# Fitting a nanobody to methionyl-tRNA formyltransferase

A protein surface that mixes greasy side chains with charges and exposed backbone sets a binder two tasks: covering the nonpolar groups closely and finding partners for the polar ones. The site studied here, on methionyl-tRNA formyltransferase from Faecalibacterium sp. CAG:82-related_59_9, was of this kind, with methionines, tryptophans and prolines alongside lysine and arginine. Every structure and outcome below was computed, and no binding was measured.

Target sequence, possibly one domain of the protein: MLDKAMAEFKLSESAAHIHNWVRGMNPWPGAWFMTAGGKKIKVMECRVAPSHGEAPGTVLATKPLTVACGEGAVQLLHVVPEGKKPMDGTSFAAGLRLKTGDSL

Starting nanobody: QVQLQESGGGLVQPGGSLRLSCAASGSNFSRNALGWYRQAPGKQREQVATIFAGGITFYADSVKGRFTISRDNAKNTVYLQMNSLKPEDTAVYYCNAAGGLDEDEEYESWGQGTQVTVSS

The two are predicted to dock like this:
């Protein structure tokens, strides 16, 4: 009985680890994280980006959606929010009305 | 979804080796997470090893360094190489596959099991 909890990651982890994790858990079960609001977000594709020491989860940009990690940042390029169809990260950020500085 | 058939079990002396195979039929093998579980008499079924489609592996602490899971997507087969076997590895070993397109269509399949007995 595979437990999809095994595929969870935290934004407090490094961007490099998160990127490798996302690639390793696709297509199933799919790597996912929990937003501050308690929503599960599956990440189908991401890219490593630089950061400047912002707290993990801080939104650095929304086009593409870029979020600080424990080290570096990740651009969330393709995601599947819980209960929703796949979408690009920019559309996801727009739907949540995210702005730079918000916590994801 | 997949249908699974284990083979390769048997009787072996402590310190010996066995290689279990699990042949799969059906679609989507390469997209599935695959695993080996075992159940000894009177005990709960426990995870032994898992390999995800992207190649990440997990092992139970009791088997780390002794067992190796691998997959051959061209042959629709998952393997468990078991080295340095101990009497406590005696169990029925089950193959498992899990996958899905989304939360509403997830599935899990089990084989019928193959007996491994480690004794003098």
């Amino acid at each position: 009985m595979l437990d999809k909890a095994m595929a969870e990651f935290k934004l407090s982890e490094s961007a490099a680890h998160i990127h490798n994790w996302v690639r390793g858990m696709n297509p199933w079960p799919g790597a996912w994280f929990m937003t501050a609001g308690g929503k599960k977000i599956k990440v189908m594709e991401c890219r490593v980006a630089p950061s400047h020491g912002e707290a993990p989860g801080t939104v650095l940009a929304t086009k593409p959606l870029t979020v600080a990690c424990g080290e570096g940042a990740v651009q969330l390029l393709h995601v599947v929010p819980e209960g929703k169809k796949p979408m690009d990260g920019t559309s996801f950020a727009a739907g949540l009305r995210l702005k730079t500085g918000d916590s994801l | 979804q997949v249908q699974l058939q284990e083979s390769g079990g048997g009787l072996v002396q402590p310190g010996g080796s066995l290689r279990l195979s699990c042949a799969a039929s059906g679609s989507n093998f390469s997209r599935n997470a695959l695993g080996w579980y075992r159940q000894a008499p009177g005990k709960q079924r426990e995870q032994v090893a898992t390999i995800f489609a992207g190649g990440i592996t997990f092992y139970a602490d009791s088997v780390k360094g002794r067992f190796t899971i691998s997959r051959d997507n061209a042959k629709n087969t998952v393997y468990l190489q078991m080295n340095s076997l101990k009497p406590e590895d005696t169990a029925v070993y089950y193959c498992n596959a899990a996958g899905g397109l989304d939360e509403d269509e997830e599935y899990e399949s089990w084989g019928q099991g193959t007996q491994v007995t480690v004794s003098s």

Residues are numbered sequentially along each chain, without an antibody numbering scheme. In the starting model, the binder's CDR2 loop lay against target L2, M6, W21, G24, M25 and P29. CDR1 touched target P27 and W28, while CDR3 reached M1, L2, K4 and W28. A script chose the substitutions, all in the binder, and each variant was built from the running best and compared with it.

## The loops around target K4, P27 and W28

The first variant carried E106->Q in CDR3, where the glutamate had rested against target K4 and W28 and formed a salt bridge with K4. Once the substitution was introduced, the predicted interaction weakened. The model could not place Q106 reliably. Glutamine keeps roughly the shape of glutamate without its charge, so loss of the salt bridge was the likely cause.

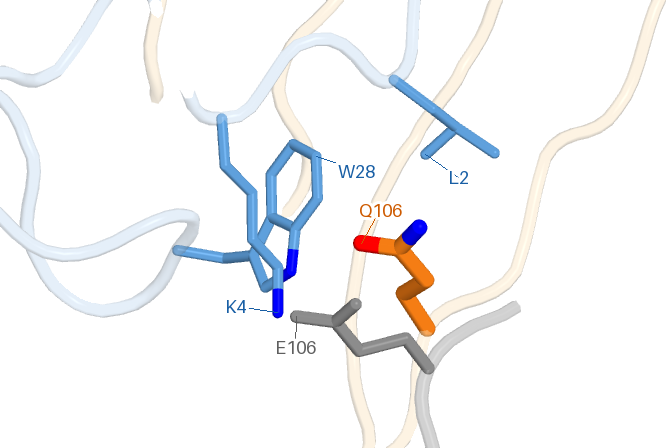
E106->Q near target L2, K4 and W28, with the old side chain gray, the new one orange and target residues blue. The close-ups each come from a single predicted structure, whose polar contacts are dashed; only those that persist from model to model count as bonds in the text.

The next variant combined A33->V in CDR1, A53->R and G54->Y in CDR2, and G100->R in CDR3. A33 had touched target W28, A53 had grazed N26 and P27, G54 had made a backbone hydrogen bond with G24, and G100 had brushed W28. The computed outlook for binding was positive, and this became the running best.

V33 kept the W28 contact. R53 lay against target G24 and P27 and hydrogen-bonded to the N26 backbone, while Y54 traded the G24 bond for contact with R23. R100 covered W28 and bonded to the P27 backbone, although it approached the like charges of K4 and K42. Binder I56 lost contact with G24. The larger side chains probably covered more of the target, but no single substitution could be credited.

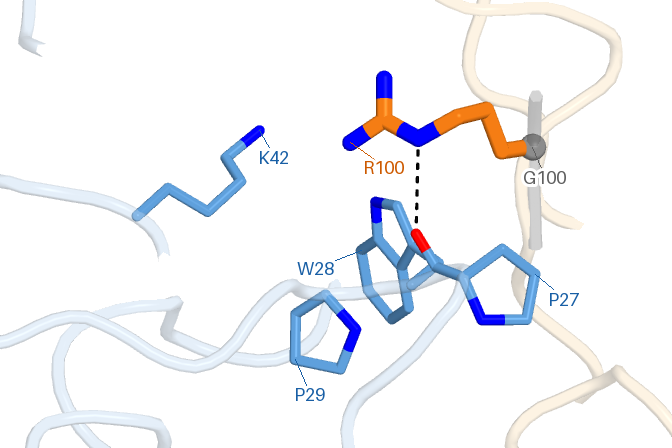
G100->R near target P27, W28, P29 and K42, with the old binder laid onto the new pose.

R31->S, R53->S, Y54->G and R100->L were then made together. R31 had touched target P27, R53 had spanned G24, N26 and P27, Y54 had met R23, and R100 had engaged P27 and W28. Predicted binding deteriorated. S31 only skimmed P27, S53 kept just the N26 bond, and L100 touched W28 without bonding to P27. G54 recovered its bond to G24, and binder V33 and I56 gained contact with L2 and G24 respectively. These gains apparently did not repay the lost reach, though the individual costs could not be separated.

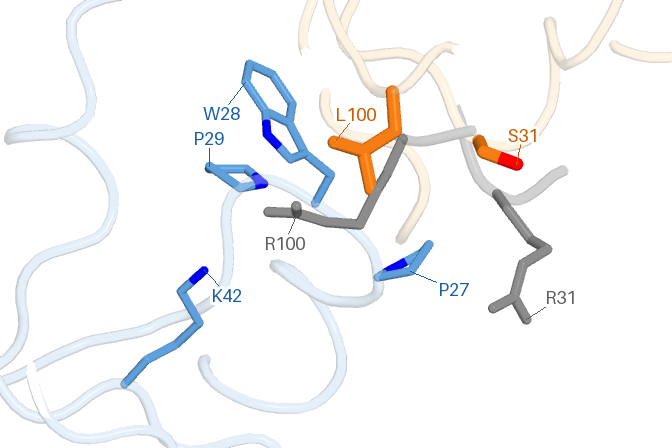
R100->L and R31->S near target P27, W28, P29 and K42.

## The acidic side of CDR3

E108->D shortened a side chain that had touched target M1 and hydrogen-bonded to its backbone. For this binder, the substitution was predicted to hinder binding. D108 still touched M1, but the hydrogen bond was gone, as was the one from binder R100 to target P27. Since the charge was unchanged, the extra methylene of glutamate probably supplied necessary reach.

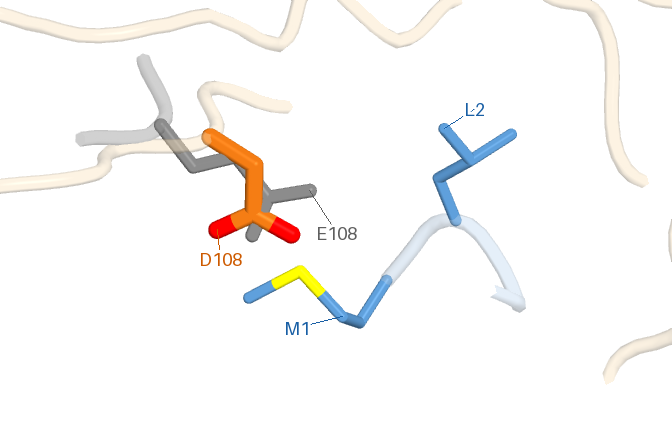
E108->D near target M1 and L2.

E103->K reversed the charge of a residue with no persistent target contact. According to the model, the change appeared neutral, and the running best was retained. K103 found no steady partner either, which suggested that charge mattered little at this position.

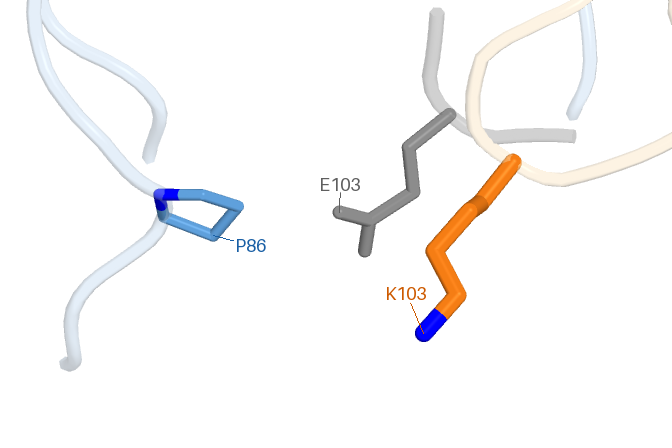
E103->K, shown with target P86.

## Target M6 and W21, and the neighbors of W28

F58->K replaced a CDR2 ring that, in the running best, touched target M6. With lysine in place, the modelled interaction strengthened, and the substitution was carried forward. K58 lay against both M6 and W21. Binder T50 gained contact with M6, and I56 with N20 and G24, while binder R31, F52 and I56 lost P27, L2 and M25 respectively. Lysine has a flexible hydrocarbon stem that can lie along nonpolar groups while its charge stays in water, and this may have let the loop settle more favorably.

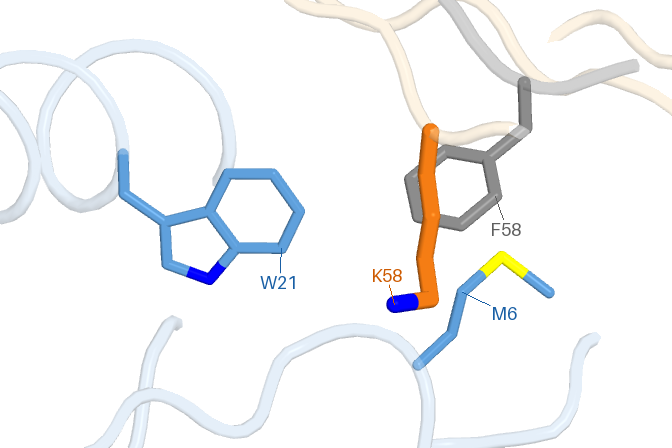
F58->K near target M6 and W21.

G99->Y put an aromatic ring in CDR3 where glycine had only brushed target W28. The predicted outlook was strongly negative, and the model found no dependable placement for Y99. There may have been no room for a ring, or the loop may have needed a backbone shape that glycine adopts most easily.

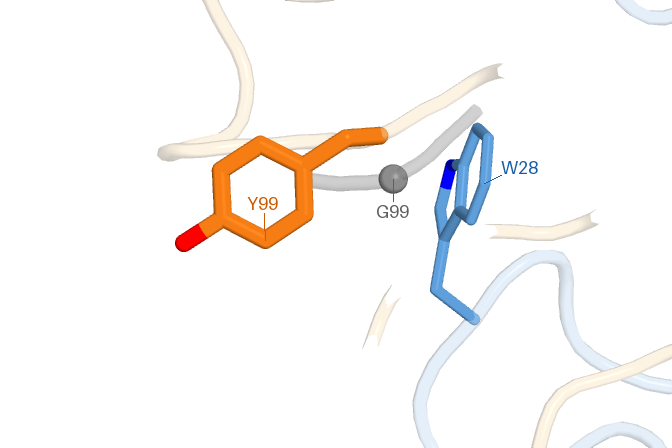
G99->Y near target W28.

Y107->F removed the hydroxyl from a CDR3 residue with no steady target contact. Binding, as computed, deteriorated. F107 also made no lasting contact, and binder R100 lost its bond to the target P27 backbone. The hydroxyl may have helped organize the loop, but direct contacts did not explain the result.

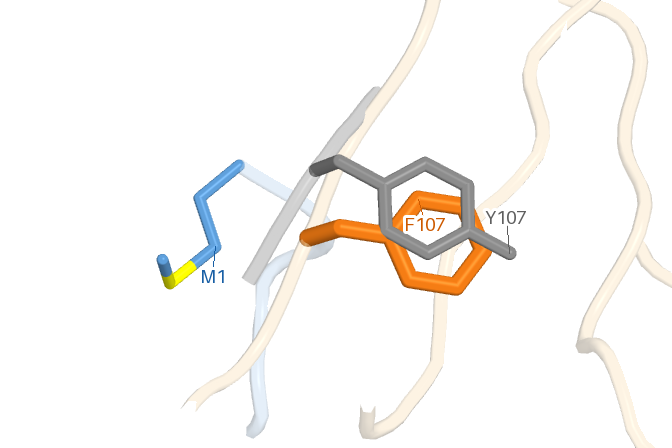
Y107->F, shown with target M1.

I56->V trimmed a methyl group from a CDR2 residue touching target N20, W21 and G24. The substitution was predicted to help binding, and the variant became the running best. V56 kept W21 and G24 and gave up N20. The smaller branched side chain may have fitted the helix more comfortably, although the contacts alone offered no clear reason.

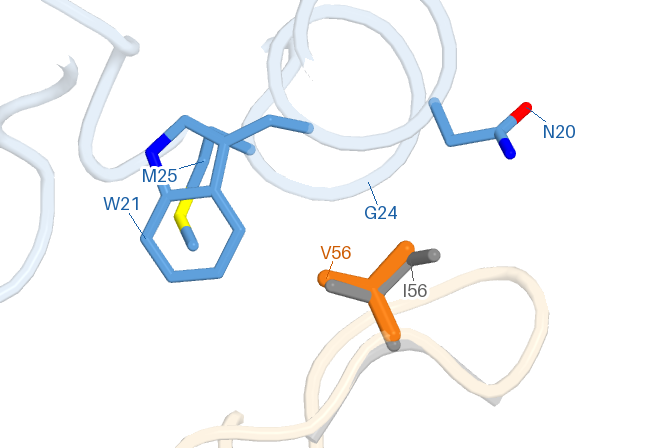
I56->V near target N20, W21, G24 and M25.

K58->R kept the positive charge on the side chain lying against target M6 and W21. In the calculation, it appeared to compromise binding severely. R58 retained those contacts and added hydrogen bonding to the backbone of target A5 and M6, and binder Y37 also reached M6. However, binder F52 lost M6, and R53 lost both its packing and its backbone bond with G24. The broad guanidinium group probably shifted CDR2, at a cost the new bonding could not repay.

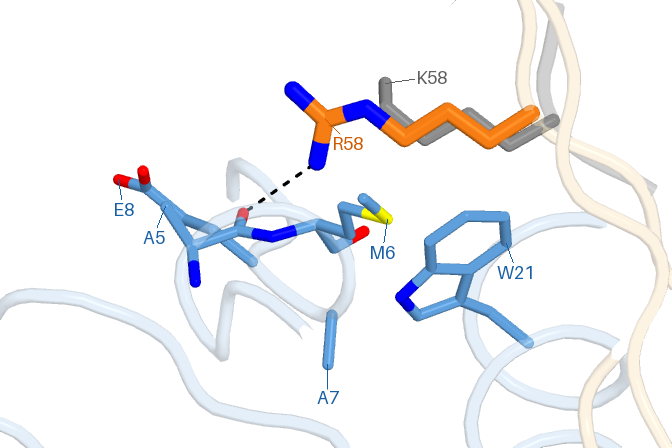
K58->R near target A5, M6, A7, E8 and W21.

## The CDR2 face and the CDR3 residues at W28

Another variant combined F52->Y, Y54->F, G99->A and R100->K. F52 had nestled among target M6, M25 and P29, Y54 had touched R23, G99 had skimmed W28, and R100 had rested on W28. Once these were introduced, the predicted interaction weakened sharply, and none of the new residues could be positioned with confidence. A hydroxyl in the nonpolar surroundings of position 52 and a methyl at 99 were plausible liabilities, but neither was isolated.

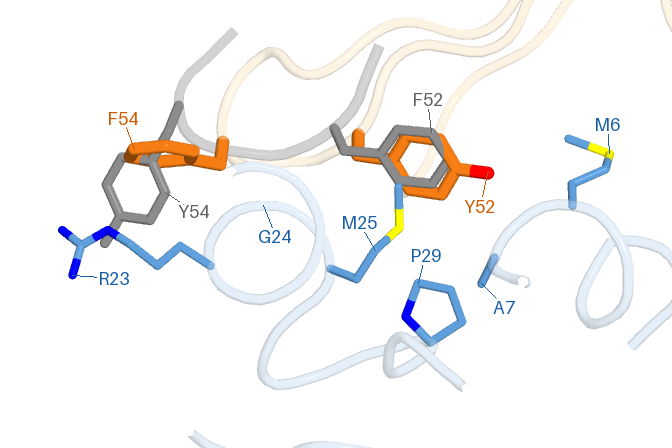
F52->Y and Y54->F near target M6, R23, G24, M25 and P29.

G99->L, made alone, again replaced the glycine at the edge of target W28. The computed outlook was very unfavorable. L99 still only grazed W28, and although binder V33 gained contact with target L2, binder E106 lost a hydrogen bond to W28. Together with the tyrosine result, this suggested that bulk at 99 disturbed CDR3 without adding useful contact.

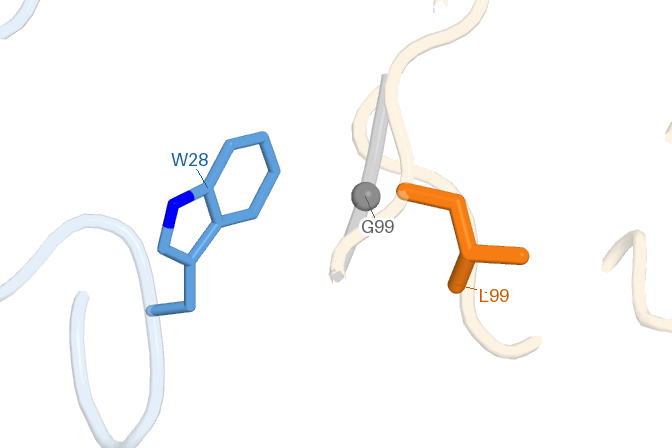
G99->L near target W28.

Y54->L exchanged the ring lying against target R23 for an aliphatic branch. Modelled binding worsened, even though L54 still touched R23. An aromatic face can stack with arginine and attract its positive charge, an interaction that leucine cannot offer and that may have explained the difference.

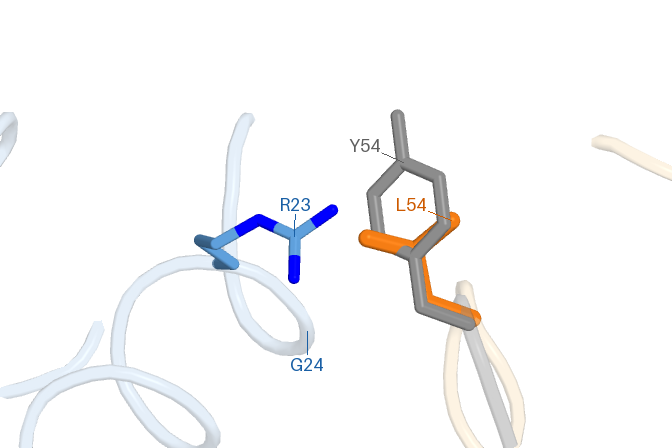
Y54->L near target R23 and G24.

K58->I placed a branched, uncharged side chain where lysine had met target M6 and W21. It was predicted to hinder binding greatly. I58 touched the same residues, but binder F52 lost M6, just as it had with R58. Neither positive charge nor hydrophobicity was therefore sufficient. The slender, flexible shape of lysine seemed to suit this space better than a ring, a branch or a guanidinium group.

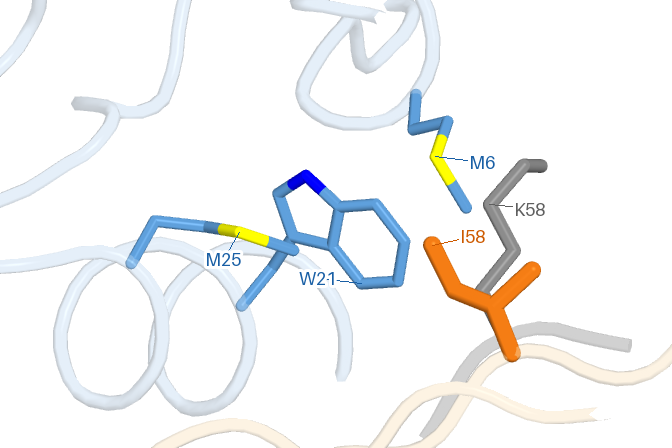
K58->I near target M6, W21 and M25.

A98->L enlarged a CDR3 side chain that sat against target W28. By the model's estimate, it appeared to damage binding badly, and L98 had no well-defined placement. The methyl of alanine had probably filled the available space already.

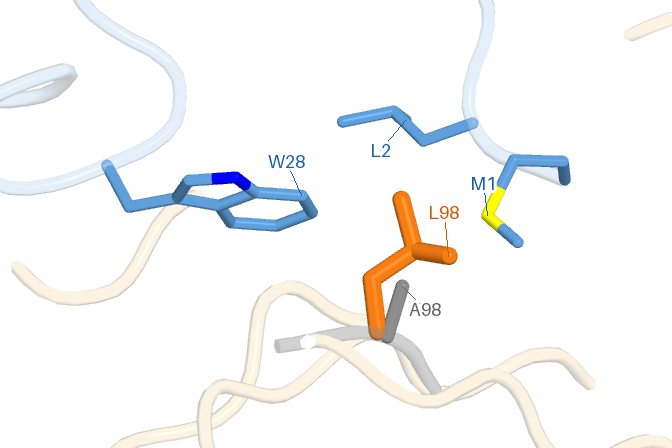
A98->L near target M1, L2 and W28, with the variant laid onto the earlier design's pose.

R53->Y changed a residue that touched target G24 and P27, bonded backbone to backbone with G24, and hydrogen-bonded to the N26 backbone. With tyrosine introduced, the expected interaction weakened. Y53 kept the G24 bond and lay against G24, N26 and P27, and binder F52 regained target L2, but the N26 bond disappeared. Extra packing apparently could not replace that polar contact.

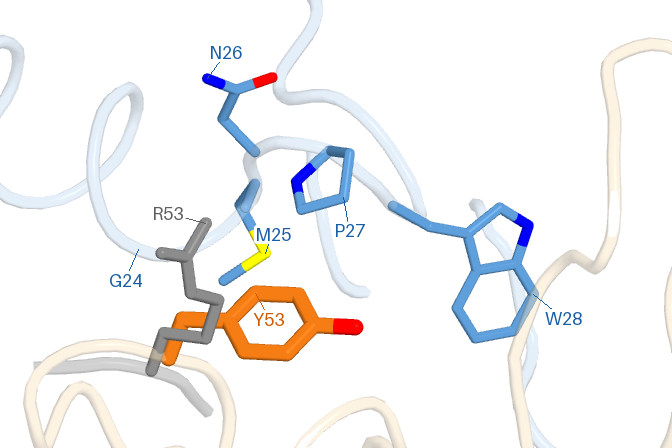
R53->Y near target G24, M25, N26, P27 and W28.

R53->A, Y54->G, A98->E and R100->L were made together. R53 had engaged target G24, N26 and P27, Y54 had met R23, and both A98 and R100 had touched W28. The predicted outlook was decidedly poor, with no trustworthy placement for any of the new residues. Stripping CDR2 side chains and crowding a charge against W28 could both have contributed, but their effects were not separable.

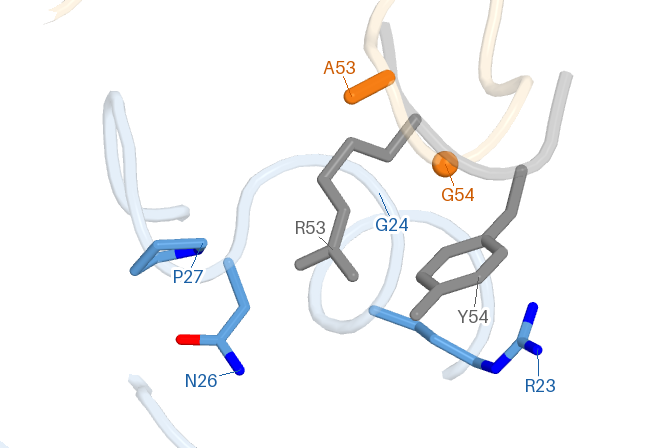
R53->A and Y54->G near target R23, G24, N26 and P27, with the variant laid onto the earlier design's pose.

## The resulting interface

The best design overall carried A33->V, A53->R, G54->Y, I56->V, F58->K and G100->R. It was predicted to bind far better than the starting nanobody, and its interface was modelled with confidence.

Final sequence: QVQLQESGGGLVQPGGSLRLSCAASGSNFSRNVLGWYRQAPGKQREQVATIFRYGVTKYADSVKGRFTISRDNAKNTVYLQMNSLKPEDTAVYYCNAAGRLDEDEEYESWGQGTQVTVSS

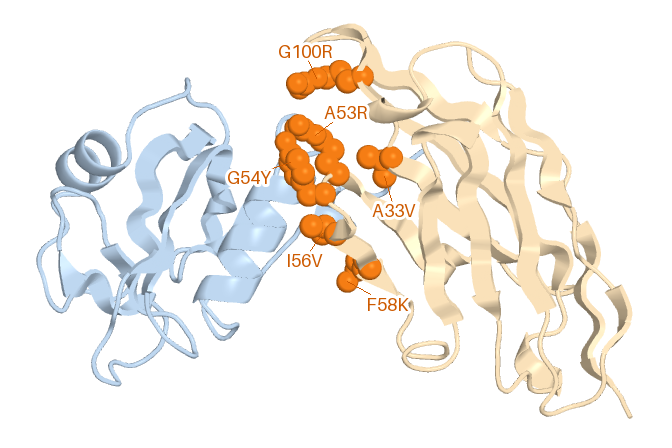
The whole final complex, with the target pale blue, the binder pale orange and side chains that differ from the start as orange spheres.

## What the target asked of a binder

The predictions favored a closely fitted CDR2. Binder F52 supplied a nonpolar ring among target M6, M25 and P29, with T50 and framework Q47 also touching M6. A compact valine at 56 and a flexible lysine at 58 suited the surface around W21. Position 53 favored arginine, bonded to the target N26 backbone, and 54 favored an aromatic ring beside R23.

Target W28 was surrounded by binder V33, A98, R100 and E106, although the separate value of V33 and R100 was never established. The predictions favored small residues at 98 and 99, a negative charge at 106 facing target K4, tyrosine at 107, and the full length of glutamate at 108 to reach the M1 backbone. Position 103 tolerated either charge.

The computed results argued against bulk at 98 or 99, neutralizing 106, shortening 108, and arginine or isoleucine at 58. They also warned against judging a substitution by its own contacts alone, since a side chain could keep or gain partners while its neighbors lost theirs.